# Mutations in a minibinder against an IrrE N-terminal-like domain-containing protein

The target is an IrrE N-terminal-like domain-containing protein from Candidatus Azambacteria.

Target sequence: MPREKRDRKLSSGDWLVNWFFRRCIQILRSEEWQIQMKPNLRLRHEGEQRSEVLCGMTDFGNNIIYLNPSRRKHPTSDDLAKTLVHELAHILFNSSEDDKFVSHRNIYQIEKIWDRFSENQRKALLSFIPKKYRQKK

Starting binder sequence: MENLTPEELEKIENRSFLVLLKRMLKYGDGGGENAGYYRKADPEQARLMREIRRSFEEIEENEDDEEARERARRALVEYYQYYVKR

Here is the predicted structure of the unmutated complex.
């Protein structure tokens, strides 16, 4: 893609939103991380009999972003992309279970940035989800 | 401030950005640097936020602008020390 002035189709009116968007795209284009669609993505909490079914998970050990394609967890493709942004925030801010500075609560707050993206920014993020899982209703 | 590895610097910078993003989601328009409706930014915080924004806009115009990169780094580290770290 040619480098030219800021593509207005891929930007919003806020520089911080645009910064975050570009960092997400940078991670995705780097090919350092893989996206894997994993139905029935589960996490068993220590001491609990039942595991929890998750929407997504970031595996820092293997550089994998897991997304649960279940329609119950993700009724629309936008919900999947929103979960992808959530996991990218974990990567960008280096949030793991052992990093108490960047808690899950902070990442859920950042997830709301999805509402600030332009339509074209959202479409660009959606393009990184495999096509067979990109079904709008 | 100056004995940090590249990895430690990146973590500090990204933590500053996390705080800035949270401010933007709460106050709008670049984290409230120019918001006249909310009394959350002080003059020094607003100055740092503007310096960070301007530096990244300059980097966007010329990715090889090492002076702009250094200005951004210093401003993000300063922001961390006074408004993030406590």
């Amino acid at each position: 893609m040619p480098r030219e002035k800021r593509d207005r189709k891929l930007s919003s009116g806020d520089w911080l939103v645009n910064w975050f968007f570009r960092r997400c795209i940078q991670i995705l284009r780097s090919e350092e991380w893989q996206i894997q669609m994993k139905p029935n993505l589960r996490l068993r909490h220590e001491g609990e009999q039942r595991s929890e079914v998750l929407c997504g998970m970031t595996d820092f050990g293997n550089n994998i972003i897991y997304l649960n394609p279940s329609r119950r967890k993700h009724p629309t493709s936008d919900d999947l992309a929103k979960t992808l942004v959530h996991e990218l925030a974990h990567i960008l801010f280096n949030s793991s279970e052992d990093d108490k500075f960047v808690s899950h609560r902070n990442i859920y707050q950042i997830e709301k940035i999805w509402d600030r993206f332009s339509e074209n920014q959202r479409k660009a993020l959606l393009s990184f989800i495999p096509k067979k899982y990109r079904q709008k209703k | 401030m100056e004995n940090l590895t590249p990895e430690e610097l990146e973590k500090i910078e990204n933590r500053s950005f996390l705080v800035l993003l949270k401010r933007m989601l709460k106050y709008g328009d670049g984290g409230g640097e120019n918001a006249g409706y909310y009394r959350k930014a002080d003059p020094e915080q607003a100055r740092l936020m503007r310096e960070i924004r301007r530096s990244f806009e300059e980097i966007e115009e010329n990715e090889d602008d090492e002076e702009a990169r250094e200005r951004a780094r210093r401003a993000l580290v300063e922001y961390y020390q006074y408004y993030v770290k406590r």

All structures and outcomes here are computational predictions, not laboratory measurements.

## 1. Leu20Val/Leu21Ala/Lys22Arg/Leu25Tyr

With Leu20Val/Leu21Ala/Lys22Arg/Leu25Tyr in helix 1, the binder is predicted to bind far more weakly than the starting design, which remains the template (the best design so far). Leu21 originally contacts target Leu16, Trp19, Phe20, Phe93 and Ile110, and Leu25 meets target Ile110, Lys112 and Ile113. Alanine at 21 plausibly leaves this hydrophobic surface unfilled, but the variant cannot be placed reliably and no mutation is isolated.

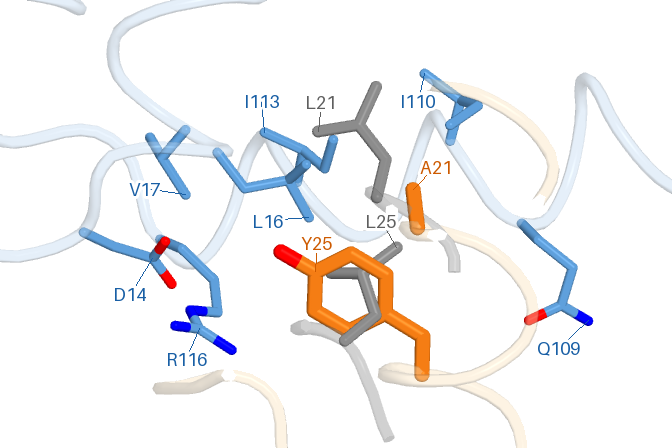
Leu25Tyr and Leu21Ala near target Leu16, Ile110 and Ile113, with old side chains gray, new ones orange and target residues blue. Here and below, any dashes link polar atoms that lie close in one sampled model; the discussion ignores those that don't recur across predictions.

## 2. Gly31Glu

The modelled interface improves with the loop mutation Gly31Glu. Glycine only grazes target Leu16, whereas glutamate rests against target Gly13. Elsewhere, binder Glu63 gains a salt bridge to target Arg3, while a contact with target Lys112 and a hydrogen bond to target Asp14 disappear. Replacing glycine may restrict the loop's flexibility, although the contacts give no clear cause. This variant becomes the template.

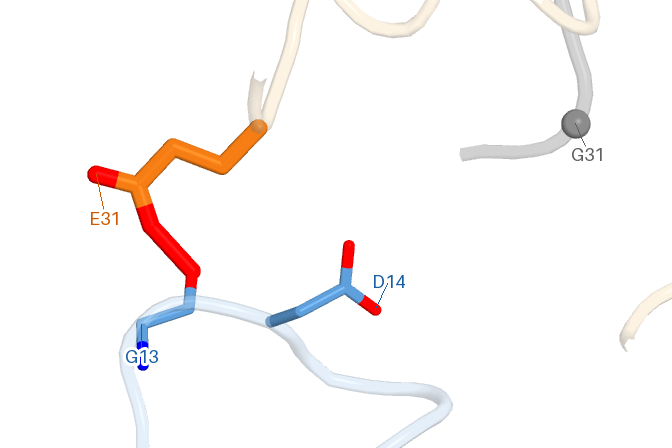
Gly31Glu beside target Gly13 and Asp14, with the old binder superimposed on the new pose.

## 3. Phe17Met

Phe17Met, in helix 1, is predicted to bind more tightly and is carried forward. Methionine keeps the contacts with target Trp15 and Trp19 but gives up target Leu16, and the salt bridge to target Arg3 is lost. A flexible thioether side chain may fit against the two indole rings more easily than a rigid phenyl ring.

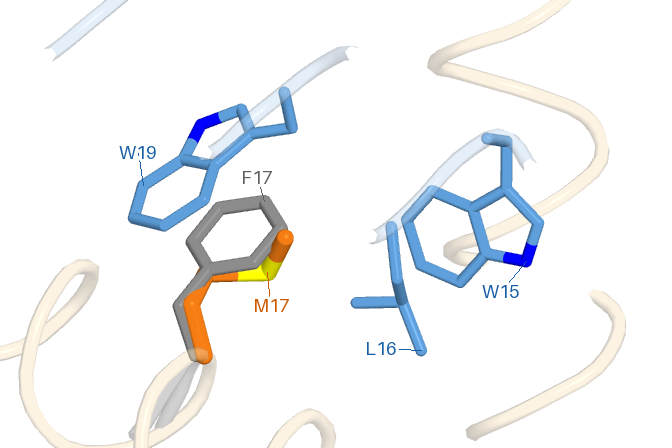
Phe17Met with target Trp15, Leu16 and Trp19.

## 4. Leu18Ala/Met24Ser/Asn34Asp/Ile52Met

Combining Leu18Ala/Met24Ser/Asn34Asp/Ile52Met makes the modelled interface deteriorate. Position 18 keeps target Phe93 but loses target Ile110, and position 24 trades contact with target Leu16 for hydrogen bonds to target Arg116. Loop residue 34 has no stable partner in either form, while Met52 touches target Trp15 as isoleucine does. The cost cannot be assigned to one mutation, and the template stands.

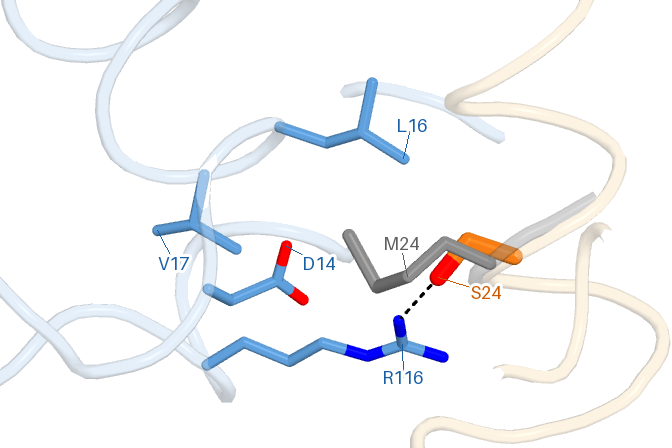
Met24Ser among target Asp14, Leu16, Val17 and Arg116.

## 5. Leu20Ala

Leu20Ala leaves predicted binding about the same and is not retained. Alanine still reaches target Leu16 from helix 1, suggesting that a long side chain is unnecessary here. Binder Glu13 gains polar contacts with target Trp19 and Arg23, perhaps offsetting contacts lost at target Phe93 and Asn106.

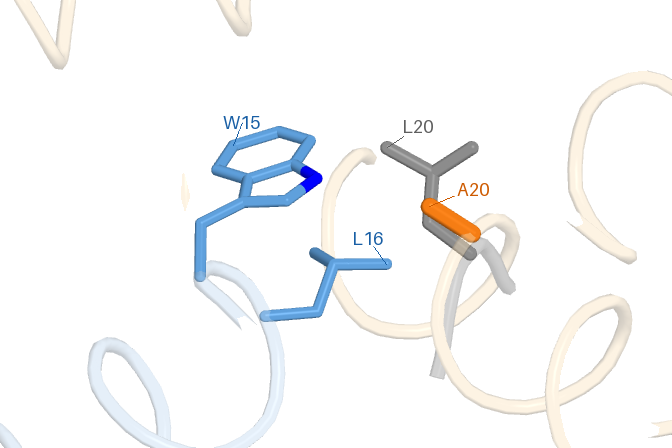
Leu20Ala next to target Trp15 and Leu16.

## 6. Lys22Leu

The Lys22Leu variant is predicted to bind about as well as the template, which is kept. Lysine hydrogen-bonds to target Asn106, whereas leucine lies against both that residue and target Ile110. Nonpolar contact appears to compensate for the missing bond, even though binder Leu21 and Leu25 lose touch with target Phe93 and Ile113, respectively.

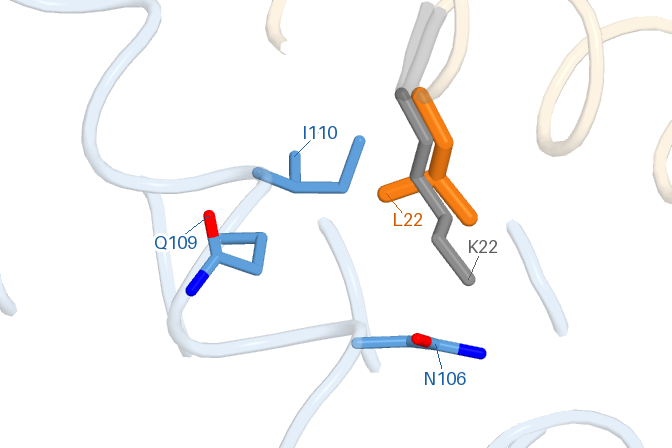
Lys22Leu with target Asn106, Gln109 and Ile110.

## 7. Leu18Ala

On its own, Leu18Ala has little effect on predicted binding, and the template stays. Alanine retains target Phe93 and loses target Ile110, while neighbouring binder Val19 picks up target Phe101. This truncation alone therefore seems insufficient to explain the decline in variant 4.

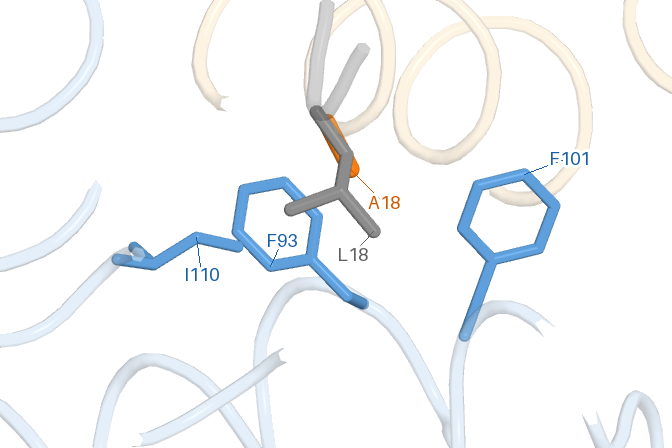
Leu18Ala near target Phe93, Phe101 and Ile110.

## 8. Leu18Trp

The modelled interface neither improves nor deteriorates with Leu18Trp, which is not adopted. Tryptophan keeps leucine's partners and adds target Phe101, Val102, Asn106 and Ile107, but binder Lys22 loses its hold on target Asn106. Position 18 seems to accept both small and large side chains, with no net reward for extra contact.

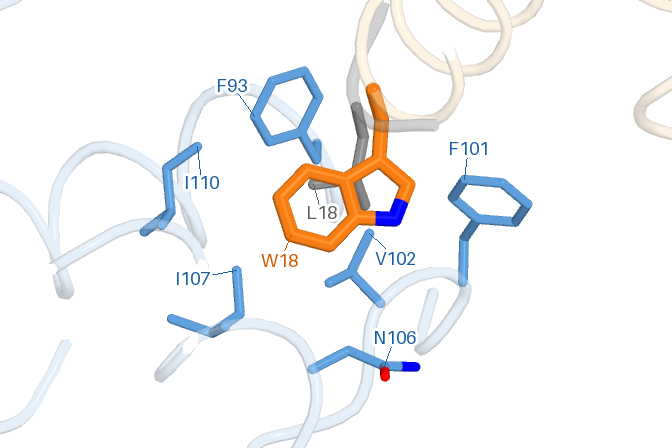
Leu18Trp among target Phe93, Phe101, Val102, Asn106, Ile107 and Ile110.

## 9. Met17Phe/Leu18Phe/Leu20Phe/Lys22Leu

Met17Phe/Leu18Phe/Leu20Phe/Lys22Leu is predicted to bind far more weakly and is discarded. In the template, these positions contact target Trp15, Leu16, Trp19, Phe93, Asn106 and Ile110; the variant has no dependable binding geometry. It reverses the favorable mutation at 17, and three closely spaced phenyl rings may also crowd helix 1 against the target.

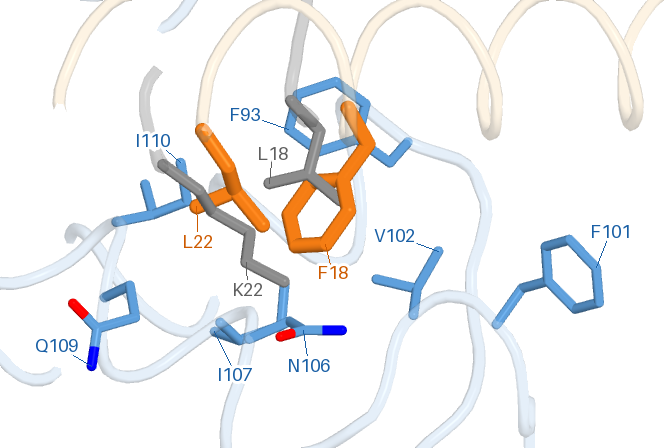
Leu18Phe and Lys22Leu near target Phe93, Phe101, Asn106 and Ile110.

## 10. Asp29Pro

Predicted binding holds steady with the loop mutation Asp29Pro, so the template is unchanged. Aspartate forms a salt bridge with target Arg116 but also sits near the negatively charged target Asp14. Proline still touches the arginine, and removing an attraction together with a repulsion may have little net effect.

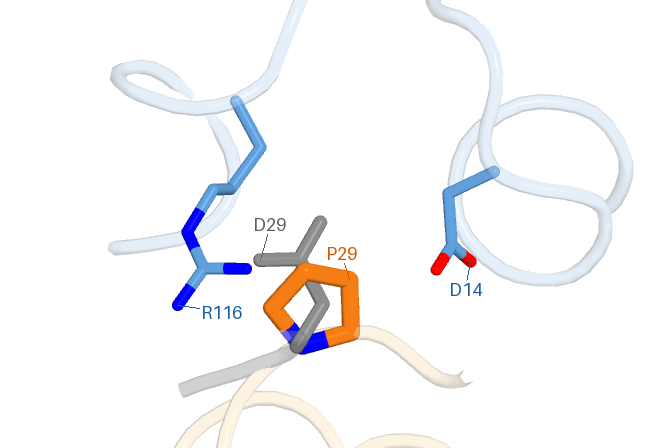
Asp29Pro with target Asp14 and Arg116.

## 11. Arg53Pro

Arg53Pro, in helix 2, is predicted to bind more weakly and is dropped. Both residues contact target Trp15, but binder Glu60 loses its packing against target Arg22, while binder Tyr37 gains target Ser12. Proline lacks the backbone amide hydrogen used in helical hydrogen bonding, so it may disturb this helix.

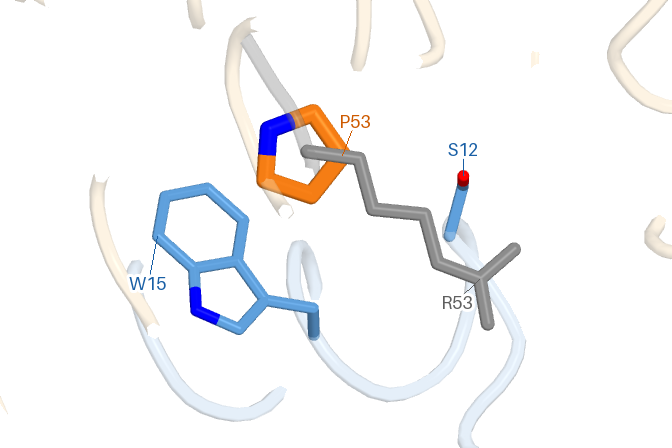
Arg53Pro near target Ser12 and Trp15, with the old binder superimposed on the new pose.

## 12. Arg53Gln

With Arg53Gln, the modelled interface is about as good as that of the template, which stays. Glutamine preserves the contact with target Trp15, and no other contact changes. The positive charge thus appears dispensable, which supports a backbone explanation for the proline result.

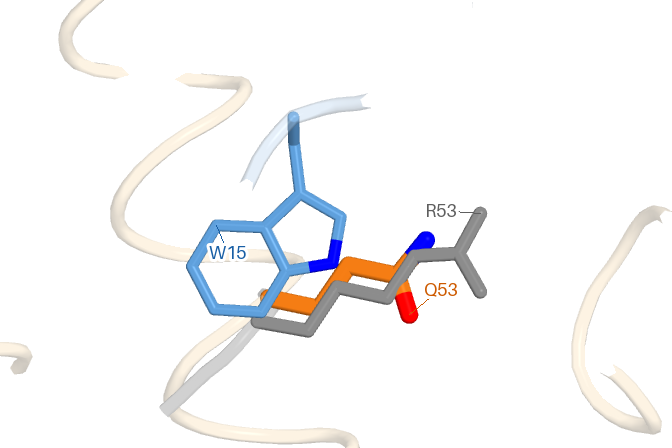
Arg53Gln beside target Trp15.

## 13. Asp29Arg

Asp29Arg makes no appreciable difference to predicted binding and is not kept. Arginine has no persistent target partner, so both the salt bridge to target Arg116 and the repulsion from target Asp14 vanish. As in variant 10, this loop position seems to contribute little overall.

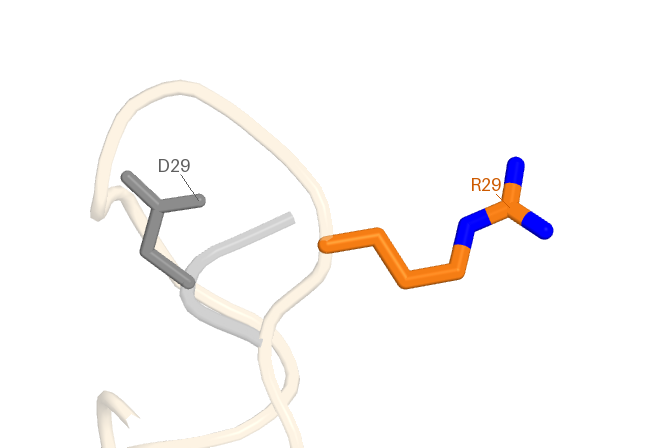
Asp29Arg, with the old binder superimposed on the new pose and no target residue close enough to draw.

## 14. Met17Tyr/Leu20Ala/Leu21Gly/Phe56Pro

The modelled interface deteriorates severely with Met17Tyr/Leu20Ala/Leu21Gly/Phe56Pro, and the template is retained. No reliable complex emerges. In the template, Met17 and Phe56 both lie against target Trp15 and Trp19, and Leu21 reaches across to target Phe93 and Ile110. Glycine removes a side chain and, like proline, tends to destabilize helices. Leu20Ala is tolerated alone, but the effects of the other three cannot be separated.

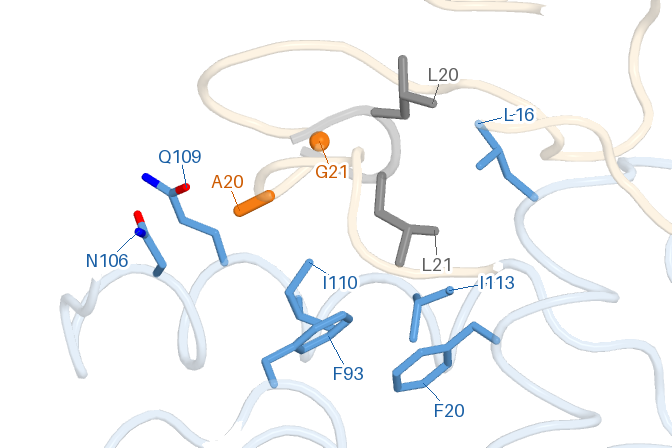
Leu21Gly and Leu20Ala near target Leu16, Phe20, Phe93 and Ile110, with the variant superimposed on the earlier pose.

## 15. Leu18Ala/Lys22Leu/Met24Ser/Gly30Ala

Leu18Ala/Lys22Leu/Met24Ser/Gly30Ala is predicted to bind more tightly and becomes the template. Ala18 gives up target Ile110, which Leu22 now covers while still touching target Asn106. Ser24 exchanges target Leu16 for backbone and side-chain hydrogen bonds to target Arg116, which binder Leu25 also meets. Binder Leu21 loses target Trp19 and gains target Ile113.

Ala30, like the glycine before it, has no lasting contact but may stiffen the loop. The mutations at 18 and 22 are neutral singly, and Ser24 forms the same bonds in the unfavorable variant 4, so the gain can be credited only to the combination.

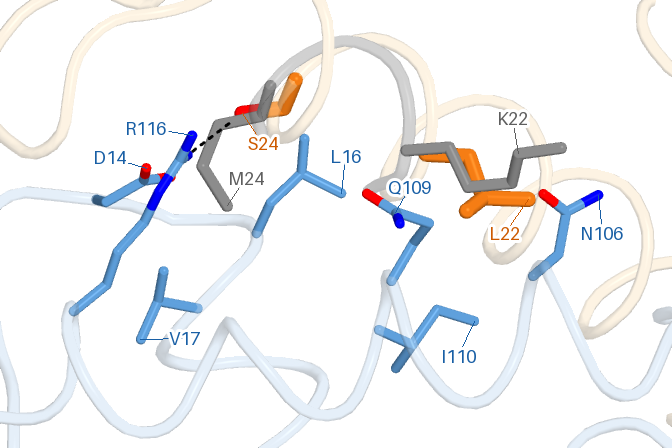
Met24Ser and Lys22Leu with target Leu16, Asn106, Ile110 and Arg116.

## 16. Glu60Lys

Glu60Lys, in helix 2, weakens predicted binding and is rejected. Glutamate makes a hydrogen bond to target Asn18 and a salt bridge to target Arg22; lysine instead hydrogen-bonds to target Ser11. That bond probably cannot make up for losing a complementary charge beside the arginine.

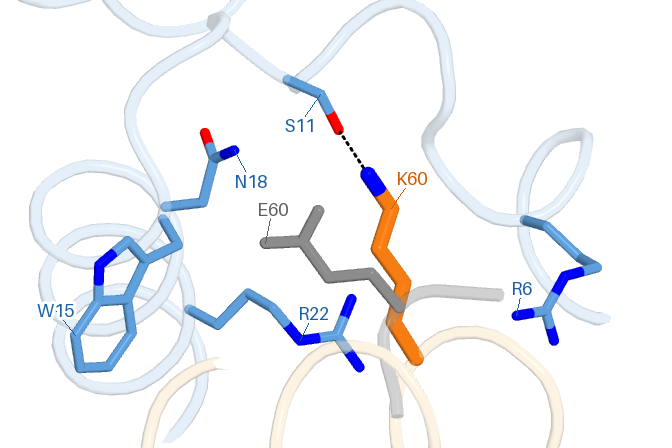
Glu60Lys among target Arg6, Ser11, Asn18 and Arg22.

## 17. Leu25Val

Leu25Val is predicted to bind much like the template and is not carried forward. Leucine touches target Ile110, Ile113 and Arg116, whereas valine touches target Gln109, Lys112 and Ile113. Binder Leu21 loses target Ile110 and binder Ser24 loses its backbone bond, but binder Asn14 gains a hydrogen bond to target Arg23. These exchanges apparently balance.

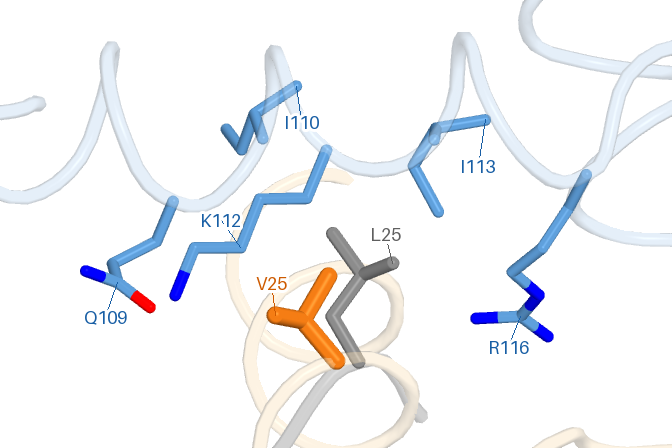
Leu25Val with target Gln109, Ile110, Lys112, Ile113 and Arg116.

## 18. Lys11Tyr/Leu22His/Glu60Trp/Glu61Lys

Far weaker binding is predicted for Lys11Tyr/Leu22His/Glu60Trp/Glu61Lys, so the template stands. Salt bridges from Lys11 to target Asp99 and from Glu60 to target Arg22 disappear, although Trp60 leans on target Trp15, Asn18 and Arg22. His22 hydrogen-bonds to target Asn106 but leaves target Ile110, and residue 61 remains without a stable partner. The binder shifts, and its Tyr37, Ile52 and Phe56 lose target Leu16, Trp15 and Trp19, respectively. Lost charge pairing is a plausible contributor.

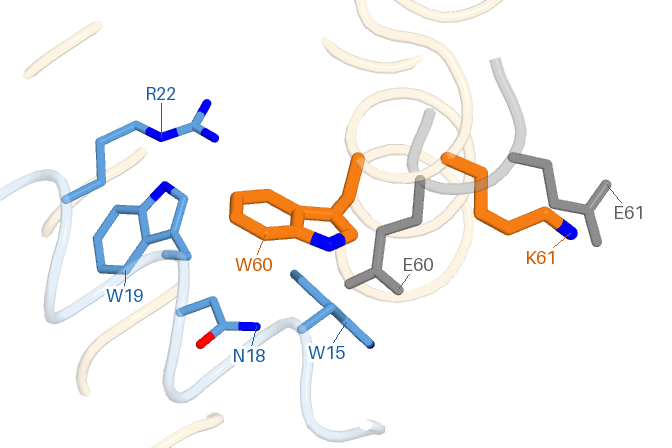
Glu60Trp and Glu61Lys near target Trp15, Asn18, Trp19 and Arg22, with the old binder superimposed on the new pose.

## 19. Val19Leu/Ser24Asp/Ile52Phe/Arg53Ile

With Val19Leu/Ser24Asp/Ile52Phe/Arg53Ile, the modelled interface deteriorates sharply, and the variant is set aside. Leu19 keeps target Phe101, and Asp24 replaces serine's hydrogen bonds with a salt bridge to target Arg116. However, Phe52 leaves target Trp15 and Ile53 only brushes it. The binder repositions, and its Leu21 loses target Ile110. Loosened packing around the tryptophan may matter, though no mutation is tested alone.

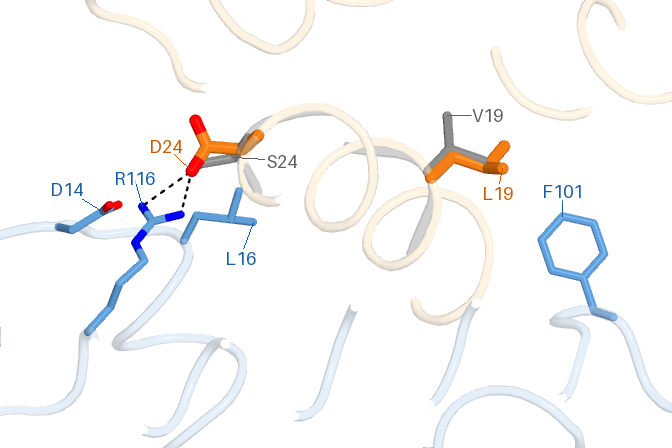
Ser24Asp and Val19Leu with target Asp14, Leu16, Phe101 and Arg116.

## The final design and what the predictions favor

Variant 15 is the best design overall and is predicted to bind far more tightly than the start, with a confidently modelled interface. It carries Phe17Met/Leu18Ala/Lys22Leu/Met24Ser/Gly30Ala/Gly31Glu.

Final binder sequence: MENLTPEELEKIENRSMAVLLLRSLKYGDAEGENAGYYRKADPEQARLMREIRRSFEEIEENEDDEEARERARRALVEYYQYYVKR

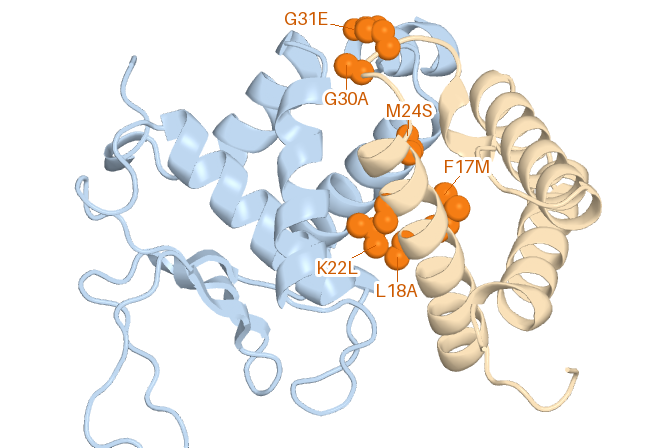
The final complex, with the target pale blue, the binder pale orange and side chains that differ from the start as orange spheres.

The predictions favor a hydrophobic face on binder helix 1, with Leu21 against target Phe20, Phe93, Ile110 and Ile113, supported by aliphatic residues at 22 and 25. Methionine is preferred to phenylalanine at 17, against target Trp15 and Trp19, and binder Tyr37, Ile52 and Phe56 add to the packing around target Trp15. The importance of positions 21, 52 and 56 is inferred only from contacts and combined mutations.

Around this core, the models favor complementary polar groups, most clearly an acidic residue at 60 facing target Arg22. Binder Glu10 also pairs with target Arg23, binder Lys11 and Arg15 with target Asp99, and binder Ser24 with target Arg116. In the loop, glutamate is preferred to glycine at 31.

Binder positions 18, 20, 22, 25 and 29 tolerate the single substitutions tried, and more contact does not by itself mean tighter predicted binding. The predictions disfavor proline at 53 and charge reversal at 60 and, less directly, truncating Leu21, crowding helix 1 with aromatic rings or loosening the contacts around target Trp15.